# Changes to a nanobody designed against a Beggiatoa Sel1 repeat protein

The target was a Sel1 repeat family protein from Beggiatoa.

Target sequence: MMNLEKTDFSKTYWQAEQGNAEAQYQLGLMYSEGEATQQNFDRALFWLSKAARQGHPKAHYSLVLLRQIQRTQKRALQ

Starting nanobody (VHH), numbered sequentially along the chain: QVQLQESGGGLVQAGGSLRLSCTASGRLSSDTVLGWFRQAPGKDREFVAAISWSGGTSDNAGSVKGRFTISRDNAKNTVYLQMNSLKPEDTAVYYCAAFDVGGSLSLRAKVYWGQGTQVTVSS

Structure prediction before any mutation:
């Protein structure tokens, strides 16, 4: 059986690279949750920011929440 | 389920102030983020400001920084947007939004929207 999770990530990544705002939003979510890829908050921030600059409404909300999580984690490490 | 009700919109002259309120009916988790978005005629909905329901963290869009302040009153289940030094460019329908009402800690959680309140700034 084909691994649809890996295939979906590659397709989403390609669409995001092509400037698709919904794909950029979805890619940001994937990095934030470690879905089909290793969790990476910096990359999640990067892709959510690109989607937000294109006016994706959920990207702005998700970006605010992710930045809050990052700030909380940074304080815990100090 | 939660419903959001905005109030406080209206007509104001440039340089003036308005205070928007958004009251949630229903329970909000401590992980909830509440925010304000706006949509001018013919434009996409844009982010204005957001505040964490429990963490004391807030953020504003660059275009309103220094002029708008978001705050909350947890006892009243209400978030506020204090808008000062208003400009004609601030004319829009302002929407309240709630993210992660259920505390799932998932960025995929449903976003709840209010019906909007009109703010009109005349020159």
């Amino acid at each position: 059986m084909m691994n649809l999770e890996k295939t979906d990530f590659s397709k989403t990544y390609w669409q995001a690279e092509q400037g698709n705002a919904e794909a950029q939003y979805q890619l940001g979510l994937m990095y934030s949750e470690g879905e089909a890829t290793q969790q990476n908050f910096d990359r999640a921030l990067f892709w959510l920011s690109k989607a937000a600059r294109q006016g994706h409404p959920k990207a702005h909300y998700s970006l605010v929440l992710l930045r809050q999580i990052q700030r909380t984690q940074k304080r815990a490490l100090q | 389920q939660v419903q959001l009700q905005e109030s406080g919109g209206g007509l104001v002259q440039a340089g003036g102030s308005l205070r928007l309120s958004c009251t949630a009916s229903g329970r909000l988790s401590s992980d909830t983020v509440l925010g304000w978005f706006r949509q001018a005629p013919g434009k996409d909905r844009e982010f204005v400001a957001a505040i964490s329901w429990s963490g004391g963290t807030s953020d504003n869009a660059g275009s309103v920084k220094g002029r708008f302040t978001i705050s909350r009153d947890n006892a009243k289940n209400t978030v506020y947007l204090q808008m000062n030094s208003l400009k004609p460019e601030d004319t829009a329908v302002y929407y309240c939004a709630a993210f992660d009402v259920g505390g799932s800690l998932s960025l995929r959680a449903k976003v709840y929207w209010g019906q909007g309140t009109q703010v009109t700034v005349s020159s």

All structures and outcomes were computed rather than measured, so every effect on binding is a prediction.

## Trial 1: L34N and L107M

In the starting binder, L34 in CDR1 had no stable target contact. L107 in CDR3 lay against target L29, S62 and L65, with a backbone hydrogen bond to E33. Together, L34N and L107M reduced predicted binding. The variant could not be placed reliably on the target. Position 34 usually faces the nanobody core, so asparagine may have disturbed the fold, but neither change was tested alone.

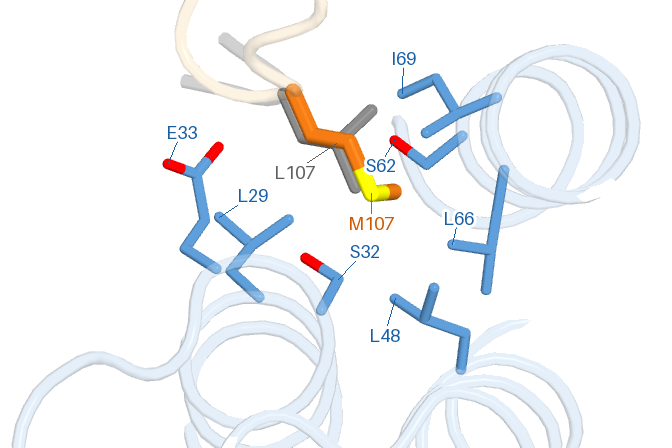
L107M with target L29, E33, S62 and L66, showing the old side chain in gray, the new one in orange and target residues in blue. Throughout, dashed lines are the polar contacts of just the one model drawn; the discussion ignores those that don't recur across predictions.

## Trial 2: S30W

S30W replaced a CDR1 serine that made no lasting contact with the target. Predicted affinity was lower than for the starting design. No dependable bound arrangement emerged, so contacts could not explain the loss.

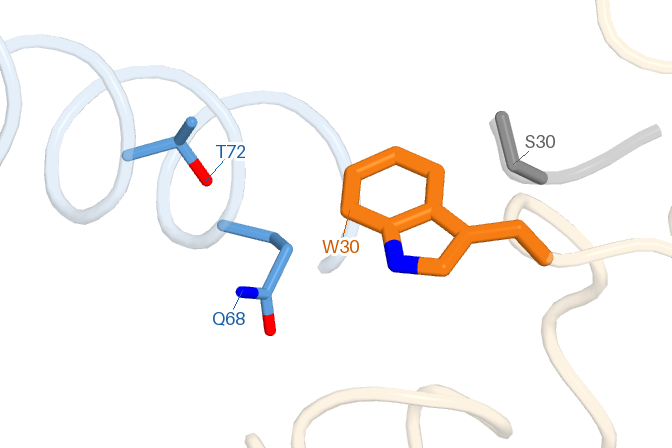
Binder change S30W with target Q68 and T72.

## Trial 3: F99D and V111A

F99D and V111A altered two CDR3 residues that both rested on target Y61. Predicted binding was improved, and the variant became the current lead.

Binder D99 hydrogen-bonded to target Y61 and packed against Y61 and L65, while A111 had no stable contact. In CDR1, binder D31 gained a hydrogen bond to target Q68, contact with T72 and a salt bridge with R75. Smaller side chains and a polar partner for the tyrosine may have let the binder settle differently, although the two changes were not separated.

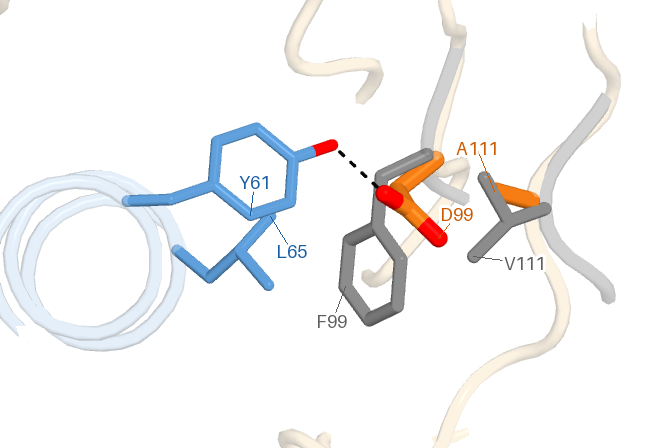
F99D and V111A near target Y61 and L65, with the old binder laid onto the new pose.

## Trial 4: D31N and L107F

D31N neutralized the binder aspartate that hydrogen-bonded to target Q68 and T72 and paired with R75. L107F enlarged the leucine lodged among target L29, S32, S62, L65 and L66. Predicted binding was far weaker than for the current lead, and no reliable complex was obtained. Loss of the salt bridge, crowding by the rigid ring, or both could have been responsible.

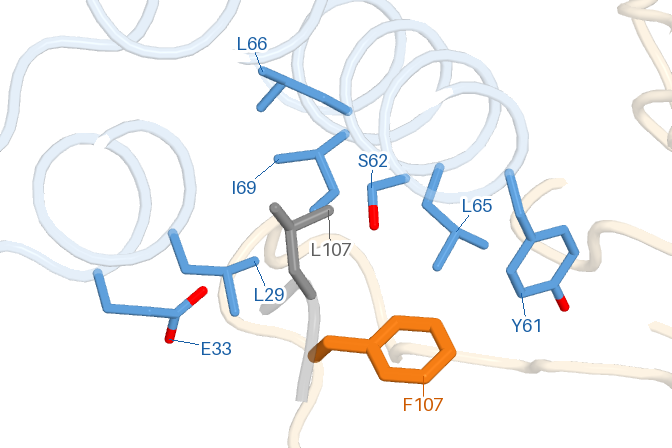
L107F laid onto the earlier design's pose, among target L29, S62, L65 and L66.

## Trial 5: L107T and R108K

L107T shortened the same CDR3 leucine, and R108K replaced its neighbor, which touched target E33 and formed a salt bridge with E35. The pair was predicted to diminish binding sharply. The variant's position on the target was uncertain. Threonine offers less nonpolar surface than leucine, and lysine keeps the charge but lacks arginine's broad hydrogen-bonding group, so either may have loosened the loop.

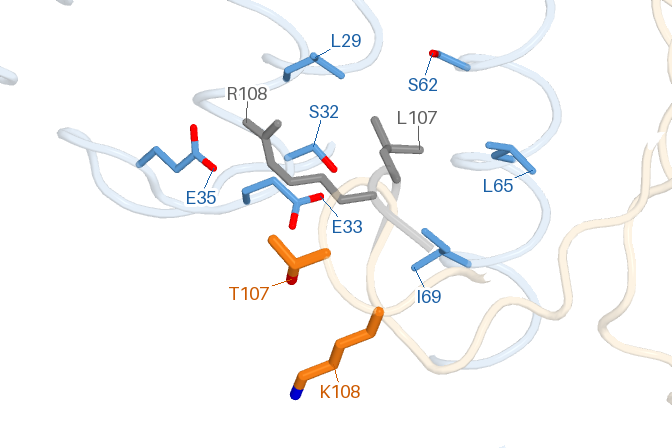
L107T and R108K laid onto the earlier design's pose, near target L29, E33, E35 and L65.

## Trial 6: A97V

A97V enlarged an alanine at the base of CDR3 that had no consistent target contact. Predicted affinity was higher, and the change joined F99D and V111A in the current lead.

Binder V97 reached target Y61, probably filling space beside the ring with its added methyl groups. Framework E46 gained contact with target P57, and framework F47 formed a backbone-to-backbone hydrogen bond with that proline. Binder R108 added packing against target E35, whereas binder T57 left target R67.

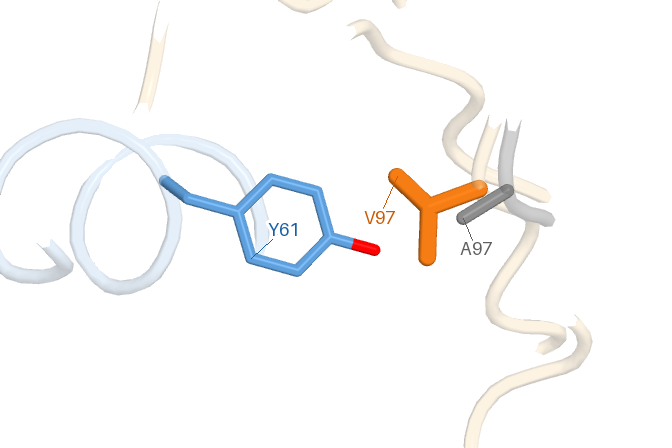
Binder change A97V beside target Y61.

## Trial 7: V33L

V33L added one carbon to a CDR1 valine seated on target V64, L65 and Q68. Predicted binding was greatly reduced. The leucine touched target Y61, V64 and L65 but not Q68. Binder T57 gained a hydrogen bond to target Q68, but binder A50, V101 and R108 lost packing against target V64, L65 and E35, respectively. The longer side chain appeared to wedge apart a closely fitted surface.

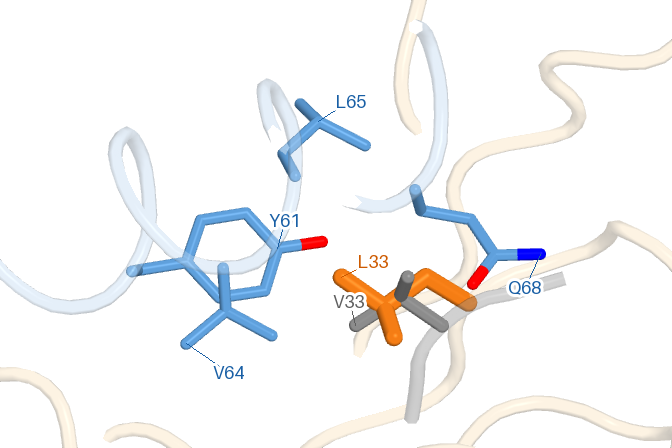
Binder change V33L with target Y61, V64, L65 and Q68.

## Trial 8: L105F and S106H

L105F and S106H introduced two rings into CDR3, where L105 lay along target I69, T72 and Q73 and S106 hydrogen-bonded to target E33. Predicted binding was weaker. Both new residues kept those partners, but binder R108 lost its packing against target E33 and E35. The added bulk may have displaced the adjoining part of the loop.

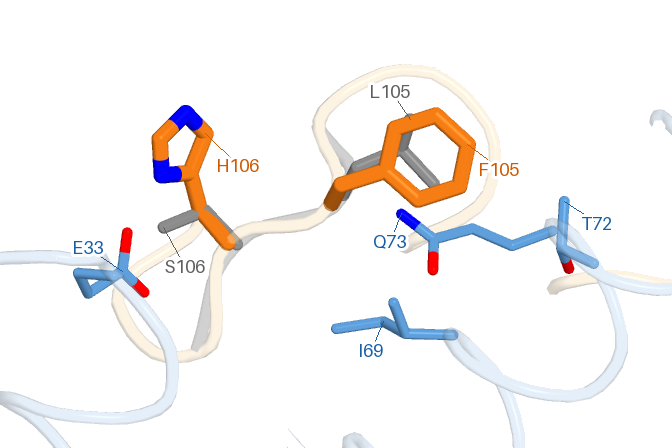
L105F and S106H with target E33, I69, T72 and Q73.

## Trial 9: G102N

G102N gave a polar side chain to a CDR3 glycine that only grazed target T72. The result was lower predicted affinity. The asparagine found no stable partner, and binder V101 lost contact with target L65. Glycine may have permitted a backbone shape that held its neighbor against the helix.

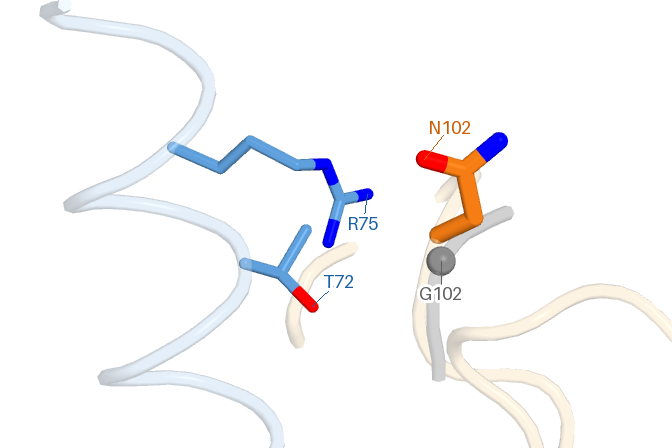
Binder change G102N with target T72 and R75.

## Trial 10: S30W and S106A

S30W replaced a CDR1 serine in marginal contact with target Q68, and S106A removed the hydroxyl that bonded to target E33. Predicted binding was much weaker than for the current lead.

Binder W30 only brushed target Q68 and R75, and A106 made slight contact with target E33 and I69. Binder T57 gained contact with target R67, while binder R108 lost packing against E35. The missing hydrogen bond was a plausible cause, but the tryptophan, unfavorable alone in trial 2, may have contributed.

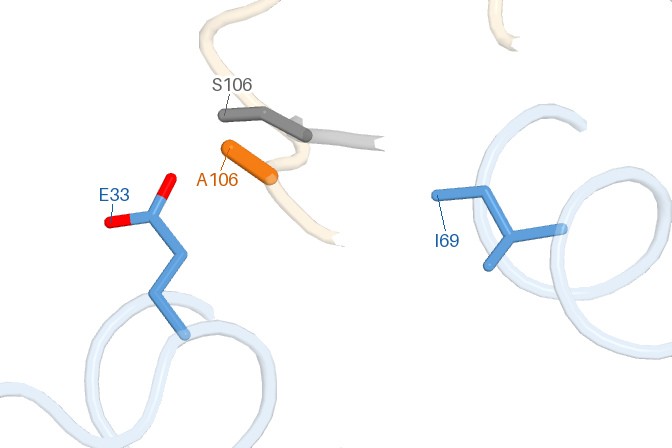
Binder change S106A with target E33 and I69.

## Trial 11: D31W

D31W put a large aromatic group in place of the CDR1 aspartate that engaged target Q68, T72 and R75. This change was predicted to diminish binding. The tryptophan lay against T72 and R75 without the hydrogen bonds or salt bridge. Binder E46 and R108 also lost packing against target P57 and E35, respectively. Nonpolar contact apparently could not replace a negative charge at this polar patch.

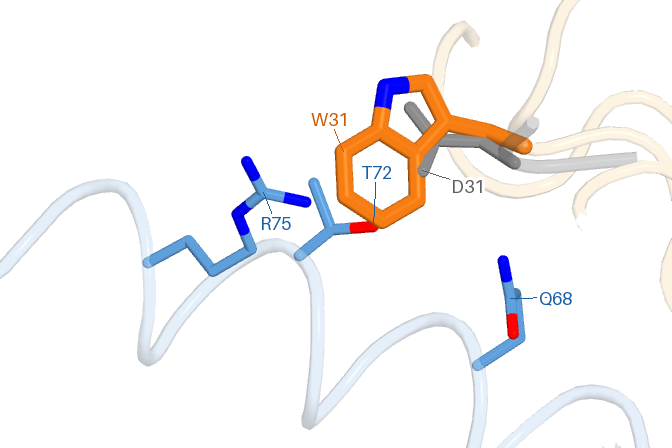
Binder change D31W with target Q68, T72 and R75.

## Trial 12: G102M

G102M placed a flexible, nonpolar side chain on the CDR3 glycine that skimmed target T72. Predicted binding was reduced. Methionine scarcely reached T72, and binder V101 and R108 lost packing against target L65 and E35, respectively. Since two chemically different replacements both cost the L65 contact, the loop probably depended on glycine's small size or flexibility.

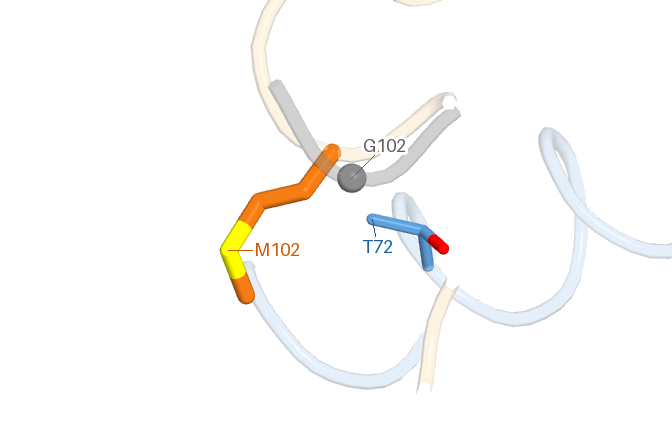
Binder change G102M beside target T72.

## Trial 13: S54Q and D99L

S54Q lengthened a CDR2 serine that lightly touched target Q68 and R71. D99L replaced the CDR3 aspartate lying against target Y61 and L65. Predicted affinity was far lower.

Binder Q54 had no stable contact, and L99 kept only target Y61, while binder D100 picked up L65. Binder D31 lost the interactions with target Q68, T72 and R75 gained in trial 3. This reversal suggested that aspartate at position 99 helped seat CDR1, although neither trial isolated it.

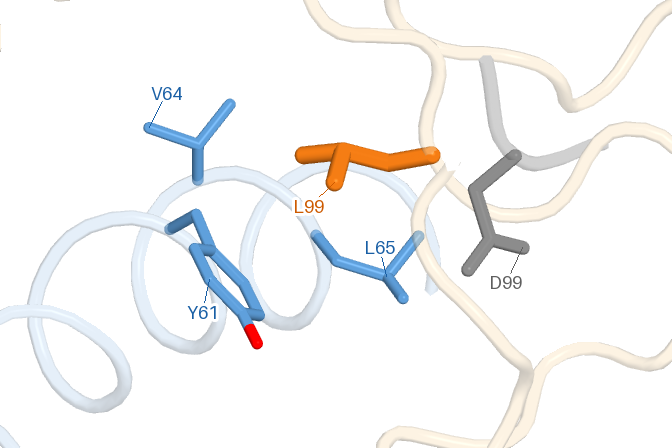
Binder change D99L with target Y61, V64 and L65.

## Trial 14: S30W and S52T

S30W in CDR1 and S52T in CDR2 replaced two peripheral serines. Both had faint contact with target Q68, and S52 also with R71. The combination was predicted to boost binding, and both changes entered the current lead.

Binder W30 had no steady partner and T52 still only grazed target Q68 and R71, but binder V33 gained contact with target Y61. Threonine may have adjusted the packing between the loops. However, S52T was never tested alone, and the direct contacts did not explain why this pairing with S30W fared better.

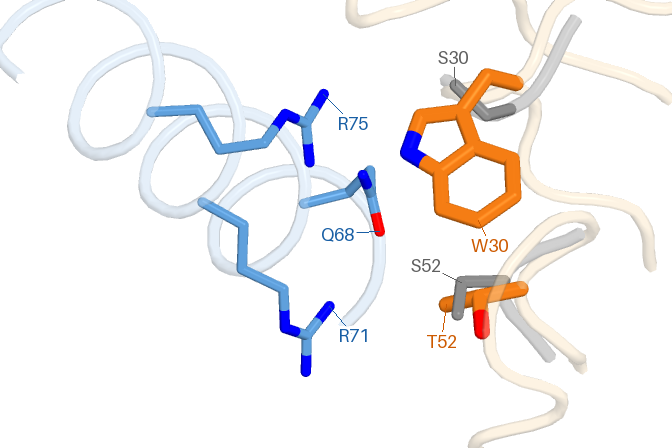
S52T and S30W with target Q68, R71 and R75.

## Trial 15: T32Y and G103S

T32Y in CDR1 and G103S in CDR3 altered two residues without persistent target contacts. Predicted binding was essentially unchanged, and the current lead was retained. Neither new side chain engaged the target. Binder W30 gained contact with target R75 while binder D31 lost its hydrogen bond to Q68, effects that may have offset each other.

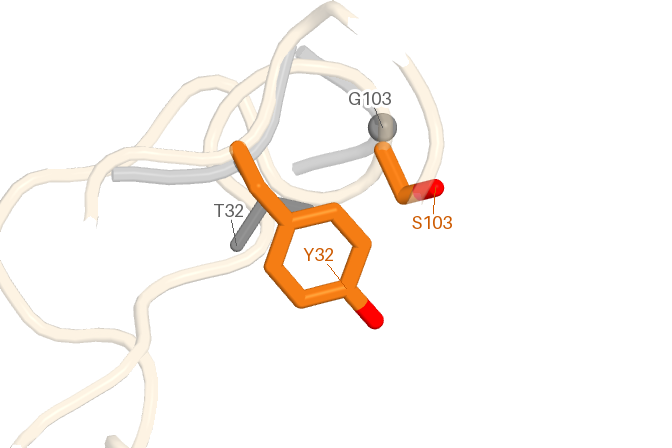
T32Y and G103S, with no target residue close enough to be drawn.

## Trial 16: D59H and V101I

D59H replaced a CDR2 aspartate that touched and hydrogen-bonded to target H60. V101I extended a CDR3 valine nestled against target L65, Q68 and I69. Predicted binding was strongly reduced, and the modeled complex was too uncertain to assign contacts. A lost polar pairing or crowding at the helix could each have played a part.

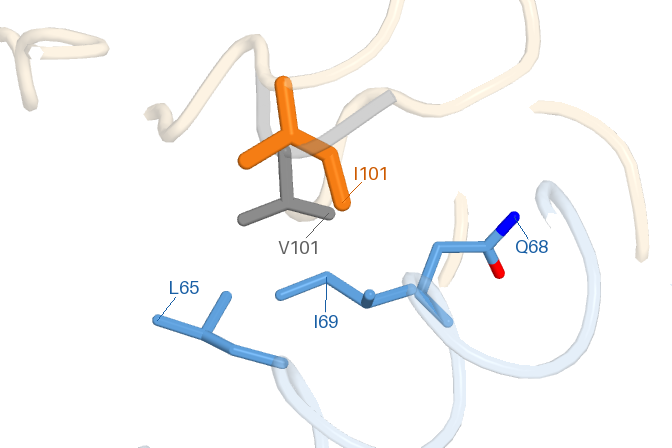
V101I laid onto the earlier design's pose, near target L65, Q68 and I69.

## Trial 17: D59H

D59H was made alone, again removing the binder carboxylate that bonded to target H60. Predicted affinity was much lower, with no trustworthy placement on the target. This change was therefore sufficient for a large loss, probably because a second histidine complemented H60 less well than a compact, negatively charged acceptor. The effect of V101I remained unknown.

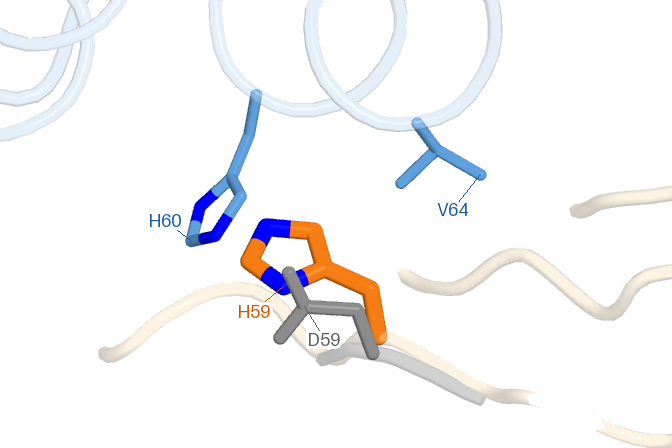
D59H laid onto the earlier design's pose, near target H60 and V64.

## Trial 18: V33S and V101D

V33S and V101D exchanged two binder valines for polar residues. V33 had contacted target Y61, V64, L65 and Q68, and V101 had contacted target L65, Q68 and I69. Predicted binding was far weaker. No reliable complex was found. Both changes put water-favoring groups against a largely hydrophobic helix face, a likely penalty that could not be divided between them.

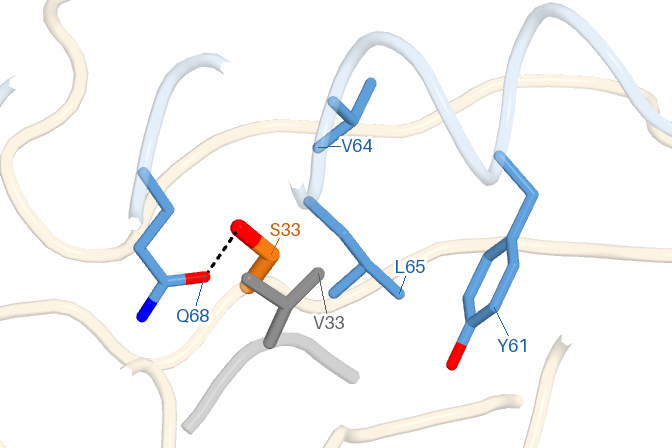
Binder change V33S with target Y61, V64, L65 and Q68.

## Trial 19: V33F and L107V

V33F enlarged the same CDR1 valine. L107V shortened the CDR3 leucine that sat among target L29, S32, L65 and L66 with its backbone bonded to E33. These changes were predicted to diminish binding severely, and the bound arrangement was unresolved. Phenylalanine may have overfilled a site where leucine had already been unfavorable, while valine may have left the other site underfilled.

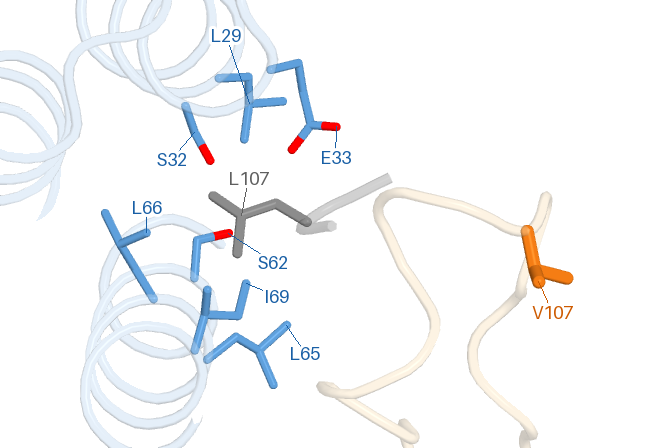
L107V laid onto the earlier design's pose, among target L29, S32, L65 and L66.

## Final design and target preferences

The best design came from trial 14 and carried S30W, S52T, A97V, F99D and V111A. Its predicted binding was far stronger than that of the starting nanobody, and its interface was modeled with moderate confidence.

Final sequence: QVQLQESGGGLVQAGGSLRLSCTASGRLSWDTVLGWFRQAPGKDREFVAAITWSGGTSDNAGSVKGRFTISRDNAKNTVYLQMNSLKPEDTAVYYCVADDVGGSLSLRAKAYWGQGTQVTVSS

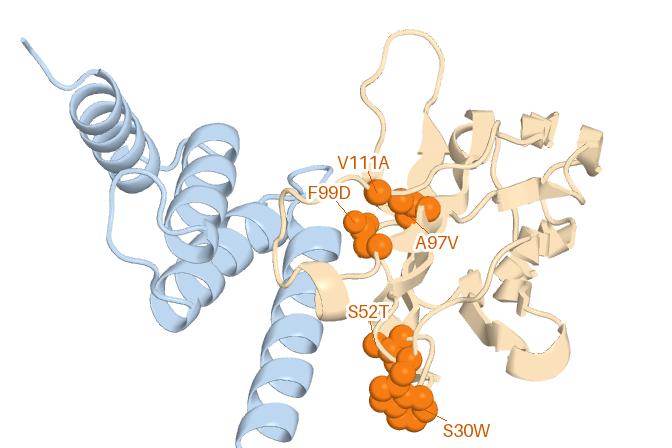
The final complex, with the target in pale blue, the binder in pale orange and side chains that differ from the start as orange spheres.

The predictions favored closely fitted nonpolar side chains against the target helix bearing Y61, V64, L65 and I69. The binder supplied valines at 33, 97 and 101 and leucine at 105, supported by F37, F47 and A50. Binder L107 spanned target L29, L65 and L66. Every variant that replaced it had weaker predicted binding, though each also carried a second change.

Around this core, the predictions favored matched polar partners. Binder aspartates at 31, 59 and 99 faced target R75, H60 and Y61, respectively. Binder S106 offered a hydroxyl to target E33, and binder R108 a positive charge to target E35. Glycine was preferred at binder position 102, apparently for loop shape.

The predictions argued against enlarging binder V33, making the central valines polar, adding bulk at 102 or at 105 and 106 together, and giving up the interface aspartates. Added bulk was most clearly favored at position 97, where a small residue had not yet reached the target.